Engineer: The target is an AbrB/MazE/SpoVT family DNA-binding domain-containing protein from Metabacillus idriensis. Its site mixes greasy side chains, charges and exposed backbone, so how does an antibody Fv suit all three? Both antibody chains are numbered sequentially.

Target: MLRFIKEVKLRKNGQILIPSEVRNEFNLKIGNIVKILSEDNSIILTKDKDLKLENESVISQRGSVSIPIEIRKIKKLSENMIFQMGVDKDRKRIYLVPKL

Starting Fv: VH: QVQLQQPGADLVRPGVSVKLSCKASGYTFTDYYMNWVKQRPGQGLEWIGMIDPYSGSTRLSQKFKDKATLTVDKSSSTAYMQLSSPTSEDSAVYYCAREDSKISGMDYWGQGTLVTVSA VL: DIVLTQSPASLTVSLGQRATISCRASKSVKYLFGDFFEWYQQKPGQPPKLLIYRASNLASGIPARFSGSGSRTDFTLTINPVEADDVATYYCQQNKDFIATFGGGTKLEIK

Computed backbone of the complex, before any changes:
């Protein structure tokens, strides 16, 4: 079950801040590796270790992750674009859906 | 334009399962959760459960876990609730209600089906 | 399950006055950044109608004289000023963990 919790902004360098409340909920620490998936209308962040050959990003000292440039091109993402951030606690996934 | 169509009434014999329907129109059926709510005459609202029409995943109130079964038919944009082994305590109005995951409220409701379980 | 206790059970006010309805949850309904708490209005013979979502957000098409406040366990619906069209029963609801519960309801009447 997916629940939208907050709006977040795509920053200049393709980074999205994962708020500390969300990082604590999903046990995501500075320096952890996050898998990044692209689906229909969403970008998915997950720590799922069973996902092989997926795009990866390291959680920065500021708590941000970089969205890979290939995904930004495919999804036509631009600086300052707003996402609805959703969480699925059961699947341990974070969803980013462009706000339209 | 958003509509949830429910039959107005259903007369049910005790112990004979009944399947209530809720036909959605005016929106993309699989983008919203569907809730079911019971209301006995002159009484308050009781939440039964919800279903995600996209995945078929359900959540049920503990009270209704052995009473109600929630399903959907994506091709007809219809949600169903089956009541097993009905008793007189199951006589009530049953509402379906759409939930937008972005606001987490039931923003559109059906008119309800009055279920009467004969003695 | 999270138990919601509404008060009062019934309320009689004059046109133009303020009505205040309270709802208390047995556990916090806060998850991350918000309280997953709603208010509904129900008139006789009609389905409920969403008034307030996420504790304080006005639903589409609802007049600004309705407002919600509170957090975690204590929530308030305020109607100011009360109009004749507001004669109804009001329900609170929580949906923190996708297991929803309703309060017992508050019947509003106008004298």
């Amino acid at each position: 079950m997916l629940r939208f919790i907050k709006e977040v902004k795509l920053r200049k360098n393709g980074q999205i801040l994962i708020p500390s409340e969300v990082r604590n909920e999903f046990n995501l620490k500075i320096g952890n590796i996050v898998k990044i998936l692209s689906e229909d209308n969403s970008i998915i962040l997950t720590k799922d270790k069973d996902l092989k050959l997926e795009n990866e990003s390291v959680i920065s000292q500021r708590g941000s992750v970089s969205i890979p440039i290939e995904i930004r091109k495919i999804k036509k993402l631009s600086e300052n674009m707003i996402f609805q951030m959703g969480v699925d606690k059961d699947r341990k996934r974070i969803y980013l859906v462009p706000k339209l | 334009q958003v509509q949830l169509q429910q039959p107005g009434a259903d007369l049910v014999r005790p112990g004979v399962s009944v399947k209530l329907s809720c036909k959605a129109s005016g929106y993309t059926f699989t983008d919203y959760y569907m809730n079911w709510v019971k209301q006995r005459p002159g009484q308050g609202l009781e939440w039964i459960g919800m279903i995600d029409p996209y995945s078929g995943s359900t959540r049920l109130s503990q009270k209704f876990k052995d009473k109600a079964t929630l399903t959907v038919d994506k091709s007809s944009s219809t949600a169903y609730m089956q009541l097993s082994s009905p008793t007189s305590e199951d006589s009530a109005v049953y509402y379906c209600a759409r939930e937008d995951s972005k606001i987490s409220g039931m923003d559109y409701w059906g008119q309800g089906t009055l279920v009467t379980v004969s003695a | 399950d999270i138990v919601l206790t509404q008060s009062p059970a019934s309320l009689t006010v004059s046109l133009g006055q303020r009505a205040t309805i309270s709802c208390r949850a047995s556990k916090s309904v806060k998850y991350l950044f918000g309280d997953f708490f709603e208010w509904y209005q129900q008139k006789p013979g009609q389905p409920p109608k969403l008034l307030i979502y996420r504790a304080s957000n006005l639903a589409s098409g609802i007049p600004a004289r309705f407002s919600g406040s509170g957090s975690r366990t204590d929530f308030t619906l305020t109607i100011n000023p009360v109009e004749a069209d507001d004669v109804a029963t009001y329900y609170c609801q929580q949906n923190k963990d996708f297991i929803a519960t309703f309060g017992g309801g508050t019947k509003l009447e106008i004298k």

Analyst: Every structure and change in binding here is computed, and none is measured. Each variant is compared with the baseline, the best design so far.

Engineer: Which way do VH K102L and VL F98W shift affinity?

Analyst: Downward, in the prediction. VH K102 rests against target F4 and Q84, which leucine only grazes. The VL tryptophan keeps target M1 and R3, adding K89 and a hydrogen bond to M1's backbone. Lost packing may outweigh that, but neither edit is isolated.

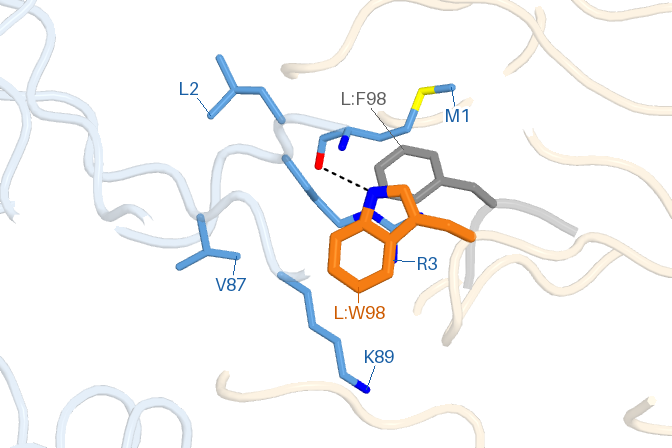
VL F98W by target M1, R3 and K89, with the old side chain gray, the new orange and target residues blue. The close-ups each come from a single predicted structure, whose polar contacts are dashed; the text follows the consensus of the predictions, so the two can differ.

Engineer: Do VL Y31D and N95D enhance binding?

Analyst: No, predicted binding falls sharply, and no reliable pose emerges. In the baseline, VL Y31 hydrogen-bonds to target E25 and lies against V87, while VL N95 bonds to target R3 through backbone. An acid near E25 may be repelled.

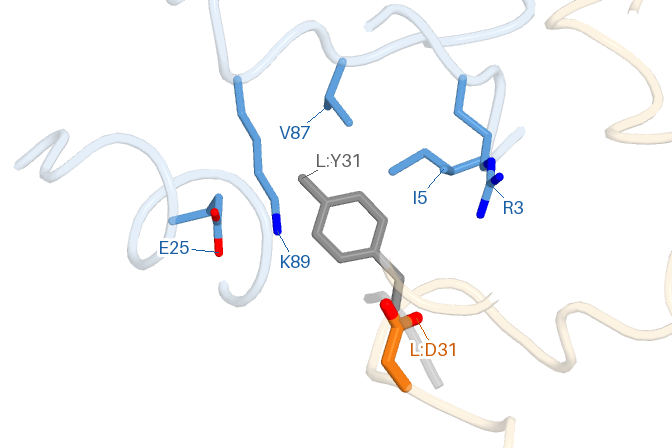
VL Y31D with target E25, V87 and K89.

Engineer: Does a variant with VH S101P and VL N95D lose or gain affinity?

Analyst: It gains predicted affinity and becomes the baseline. In CDR-H3, proline keeps serine's contact with target F4 and adds a backbone-to-backbone hydrogen bond. VL D95, in CDR-L3, adds a salt bridge to target R3. Either could contribute.

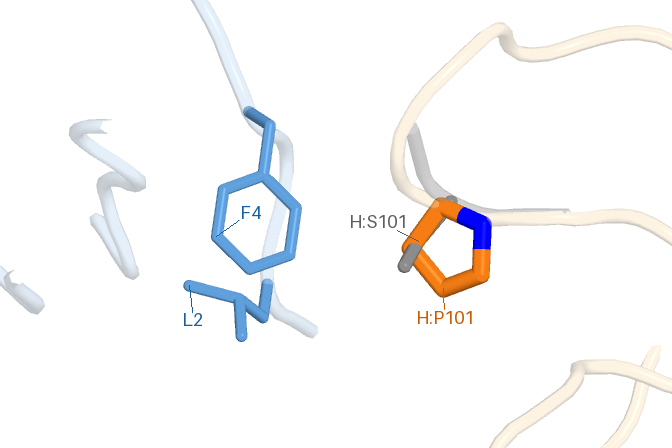
VH S101P beside target L2 and F4.

Engineer: Do VL Y31V and F98Y tend to improve or spoil binding?

Analyst: They are predicted to spoil it. Valine makes no lasting contact, giving up target E25 and V87, while VL Y98 trades packing on target M1 and R3 for a bond to L2's backbone. The pose moves: VH loses its F4 packing and D90 salt bridge, and VH D52 approaches the like-charged target D88 and D90.

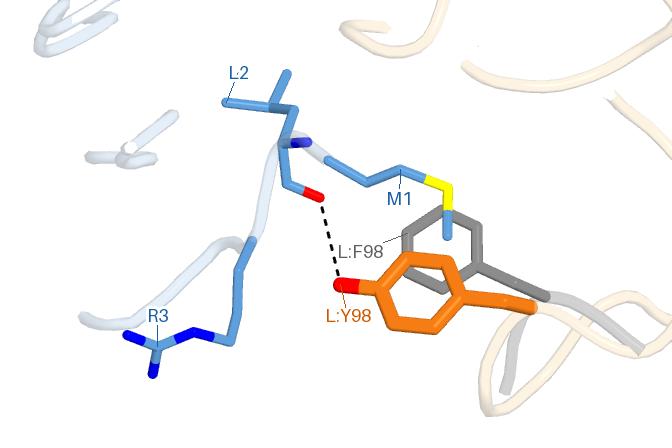
VL F98Y near target M1, L2 and R3, with the old binder laid onto the new pose.

Engineer: Estimate the effect of VH P101S with VL Y31L.

Analyst: They likely impair binding severely, leaving no dependable pose. The starting design docks with serine there, so suspicion falls on leucine, which cannot make tyrosine's hydrogen bond to target E25.

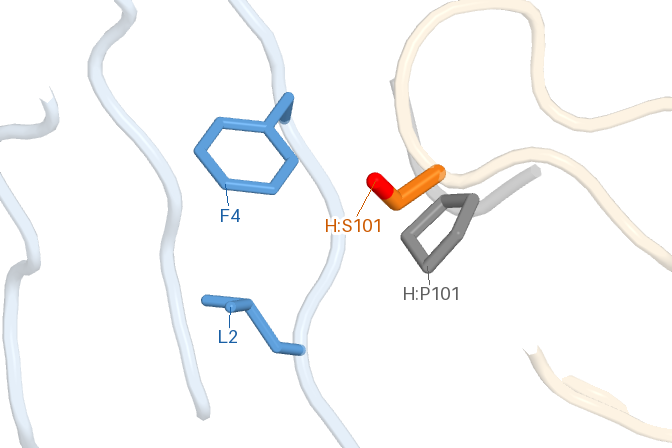
VH P101S by target L2 and F4, with the variant laid onto the earlier pose.

Engineer: How would VH P101M change the interaction?

Analyst: It likely wouldn't, and the baseline stays. Methionine gives up the backbone bond and packing with target F4 but reaches L2, R91 and Y95, perhaps an even trade.

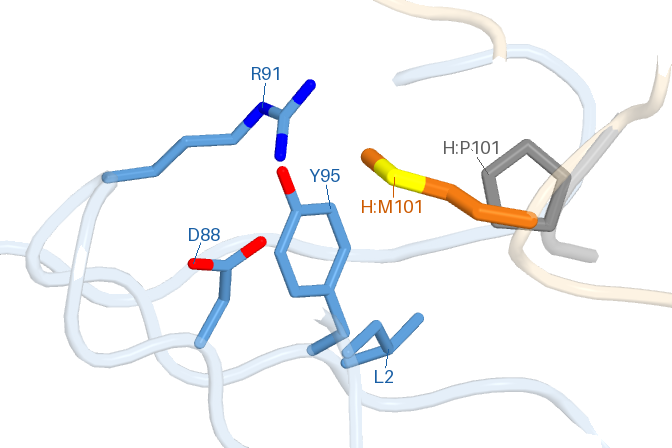
VH P101M among target L2, D88, R91 and Y95, with the old binder laid onto the new pose.

Engineer: Predict the direction for VH R59Y with VL K96W.

Analyst: Steeply downward in predicted affinity, with no trustworthy pose. In the baseline, VH R59 touches target M1 and pairs with D90, a salt bridge tyrosine cannot form. VL K96 bonds to target R3 through backbone, where tryptophan might crowd things. Either could be responsible.

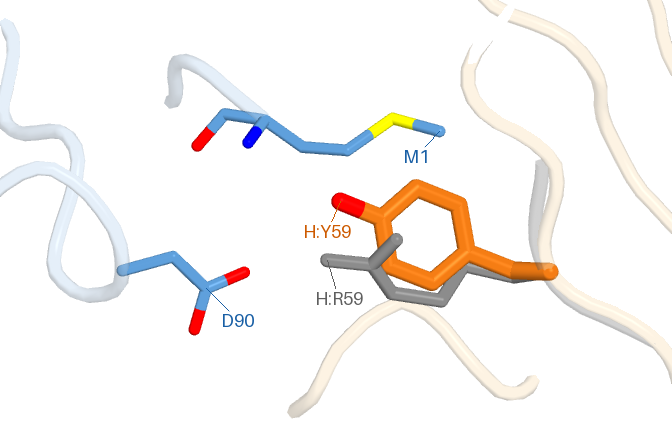
VH R59Y by target M1 and D90, with the variant laid onto the earlier pose.

Engineer: Is binding enhanced by VH D52E and T58A?

Analyst: No, modelled binding is reduced. In CDR-H2, the longer acid stays against target M1 and gains a salt bridge to R91, while alanine loses threonine's faint touch on M1. VL Y31 and L32 both slip off target V87, which may cost more than the bridge returns.

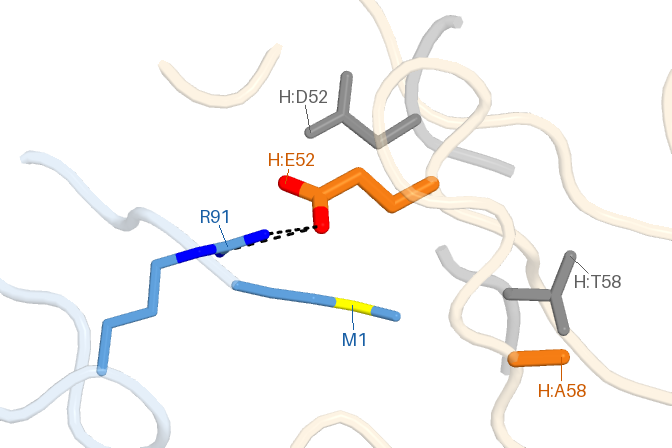
VH D52E and T58A near target M1 and R91.

Engineer: Is affinity gained or lost with VH Y33P and VL F33P?

Analyst: Much is predicted to be lost, and the pose becomes uncertain. In the baseline, VH Y33 covers target M1 and bonds to L2's backbone, while VL F33 lies against target I5, K6, P19, E21 and V22. Prolines remove both aromatic rings and may distort the loops.

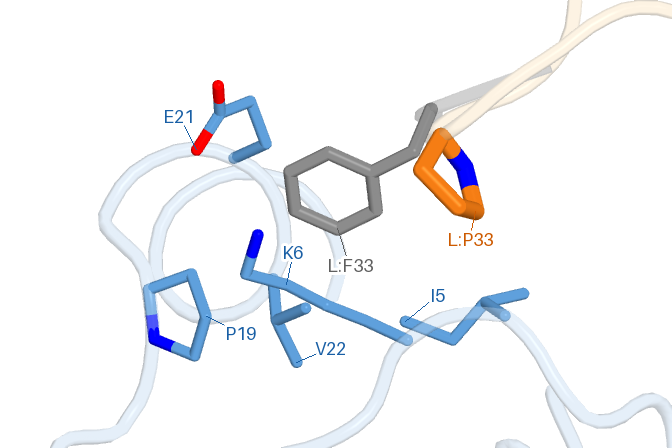
VL F33P by target I5, K6, P19, E21 and V22, with the variant laid onto the earlier pose.

Engineer: Would VL L32K and F33L improve binding or spoil it?

Analyst: They are expected to spoil it badly. VL L32 nestles against target I5, E21, E25 and V87, whereas lysine just brushes I5. The pose shifts, moving VL position 33 over to target F4, K6, E7 and Q84, and VH loses F4 and D90 despite new R91 contacts. This CDR-L1 patch seems to need hydrophobic bulk.

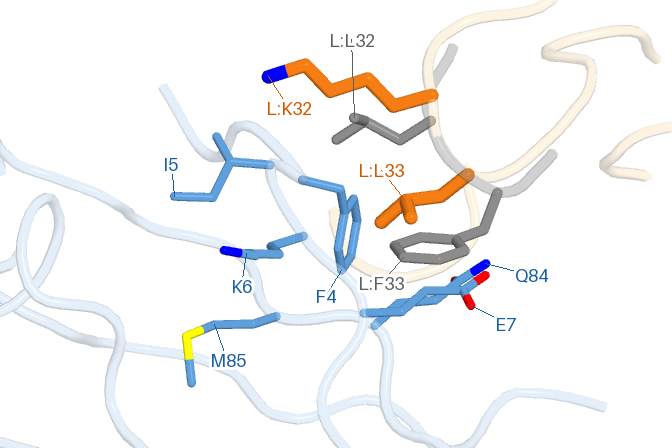
VL F33L and L32K near target F4, I5, K6 and Q84, with the old binder laid onto the new pose.

Engineer: What is your estimate for VL Y31D alone?

Analyst: It likely impairs binding greatly. Aspartate abandons target E25 and V87 for a salt bridge with K89, the pose changes, and VL L32 comes off target I5, E21 and V87. With valine and leucine also appearing in weaker variants, tyrosine's combination of ring and hydroxyl seems to hold this loop in place.

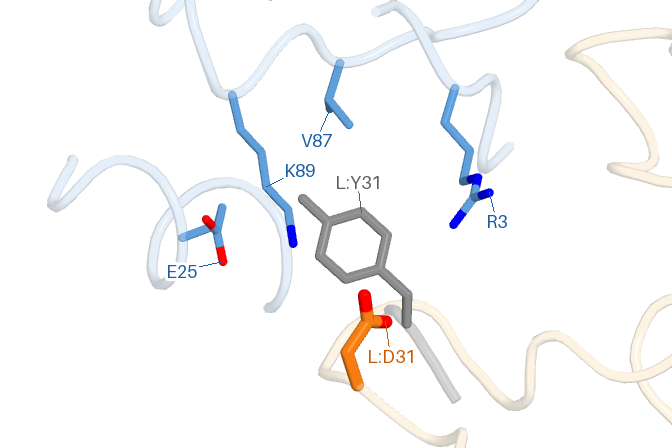
VL Y31D with target R3, E25, V87 and K89.

Engineer: What would VH P101I do to the interaction?

Analyst: Predicted binding stays about level, so proline remains. Isoleucine still touches target F4 but lacks the backbone hydrogen bond, which therefore looks dispensable.

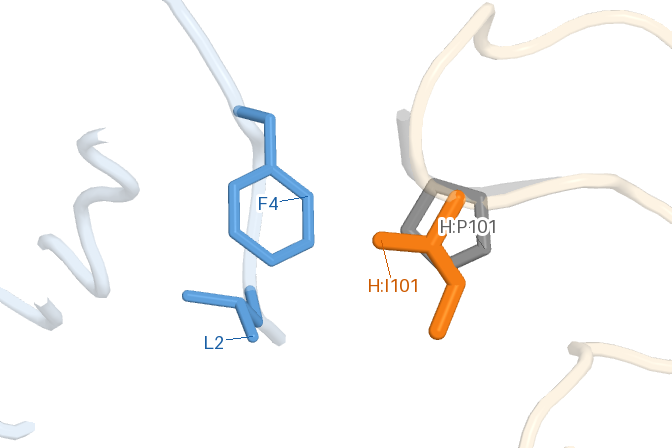
VH P101I beside target L2 and F4.

Engineer: Which way do VL G34N and F36Y move affinity?

Analyst: Likely upward, and both enter the baseline. Glycine has no steady contact, whereas asparagine hydrogen-bonds to the backbone of target I5. Tyrosine keeps the ring against target R3 and adds a bond to F4's backbone, although VL R54 loses its own bond there and VL L32 leaves target V87. Satisfying this strand's exposed backbone plausibly helps, but the credit cannot be divided.

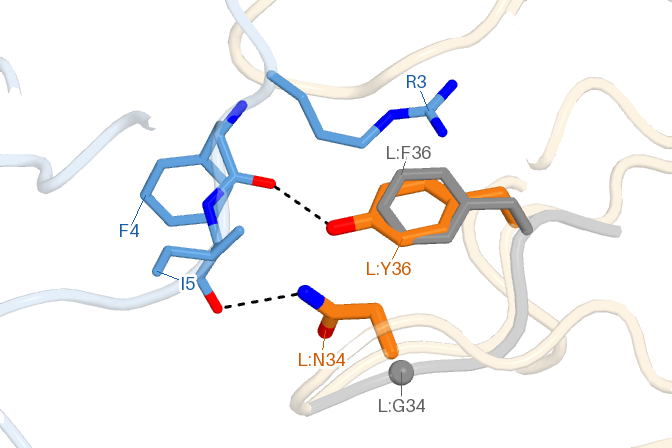
VL F36Y and G34N along target R3, F4 and I5.

Engineer: Does VL D95K enhance binding?

Analyst: No, predicted binding is essentially unaltered, and aspartate stays. Lysine loses the salt bridge to target R3 but keeps the backbone hydrogen bond. Since even charge reversal is tolerated, the bridge seems to contribute little here.

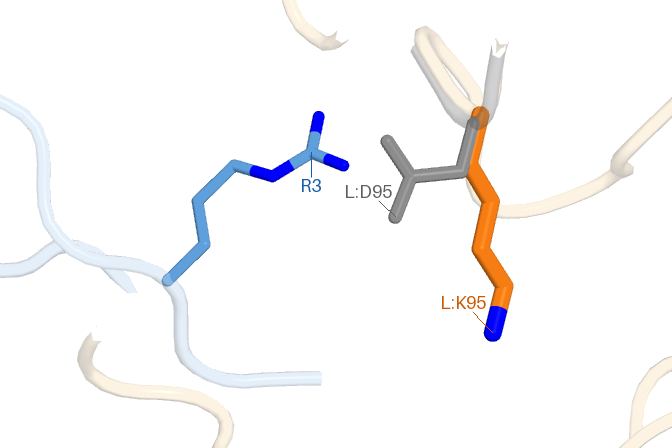
VL D95K beside target R3.

Engineer: Does VH K102W lose or gain affinity?

Analyst: It gains in the prediction and is carried forward. Lysine by now touches only target Q84, while tryptophan spreads across L2, F4, Q84, M85, G86, Y95 and V97. A broad ring probably fills this largely hydrophobic surface, which the smaller leucine hardly reaches in its paired variant.

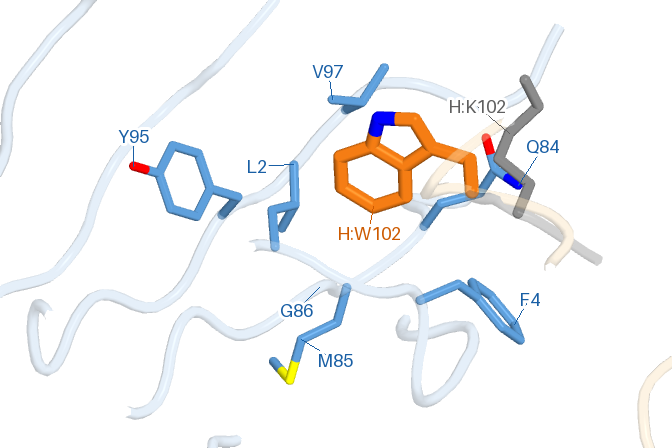
VH K102W against target L2, F4, Q84, M85, G86, Y95 and V97.

Engineer: Which design is best overall?

Analyst: The one carrying VH S101P and K102W with VL G34N, F36Y and N95D. It is predicted to bind far better than the start, with a confidently modelled interface.

Final Fv: VH: QVQLQQPGADLVRPGVSVKLSCKASGYTFTDYYMNWVKQRPGQGLEWIGMIDPYSGSTRLSQKFKDKATLTVDKSSSTAYMQLSSPTSEDSAVYYCAREDPWISGMDYWGQGTLVTVSA VL: DIVLTQSPASLTVSLGQRATISCRASKSVKYLFNDYFEWYQQKPGQPPKLLIYRASNLASGIPARFSGSGSRTDFTLTINPVEADDVATYYCQQDKDFIATFGGGTKLEIK

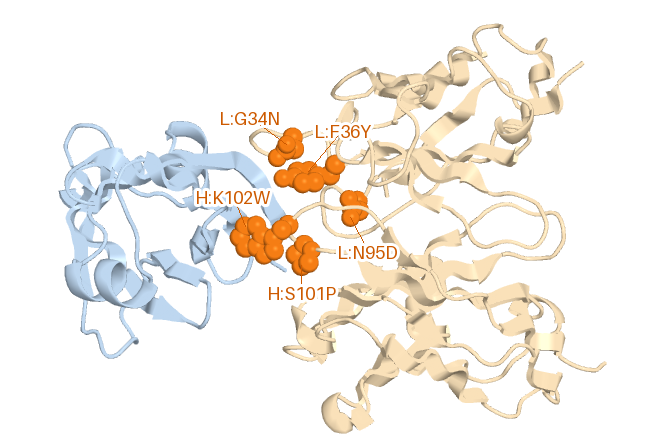
The whole final complex, target pale blue and binder pale orange, with side chains that differ from the start as orange spheres.

Engineer: What does this target want from a binder?

Analyst: The predictions favor a large aromatic at VH 102 over target L2, F4 and Y95, and hydrogen-bonding side chains at VL 34 and 36 along the F4 and I5 backbone. They favor keeping VL Y31 against target E25, hydrophobic VL L32 and F33 around target I5, and VH Y33 and R59 at target M1 and D90, though of those keepers only Y31 is edited alone. VH 101 accepts proline, methionine or isoleucine, and VL 95 either charge. They disfavor shrinking or charging the hydrophobic CDR-L1 contacts, replacing contact aromatics with proline, and gaining salt bridges at the expense of packing.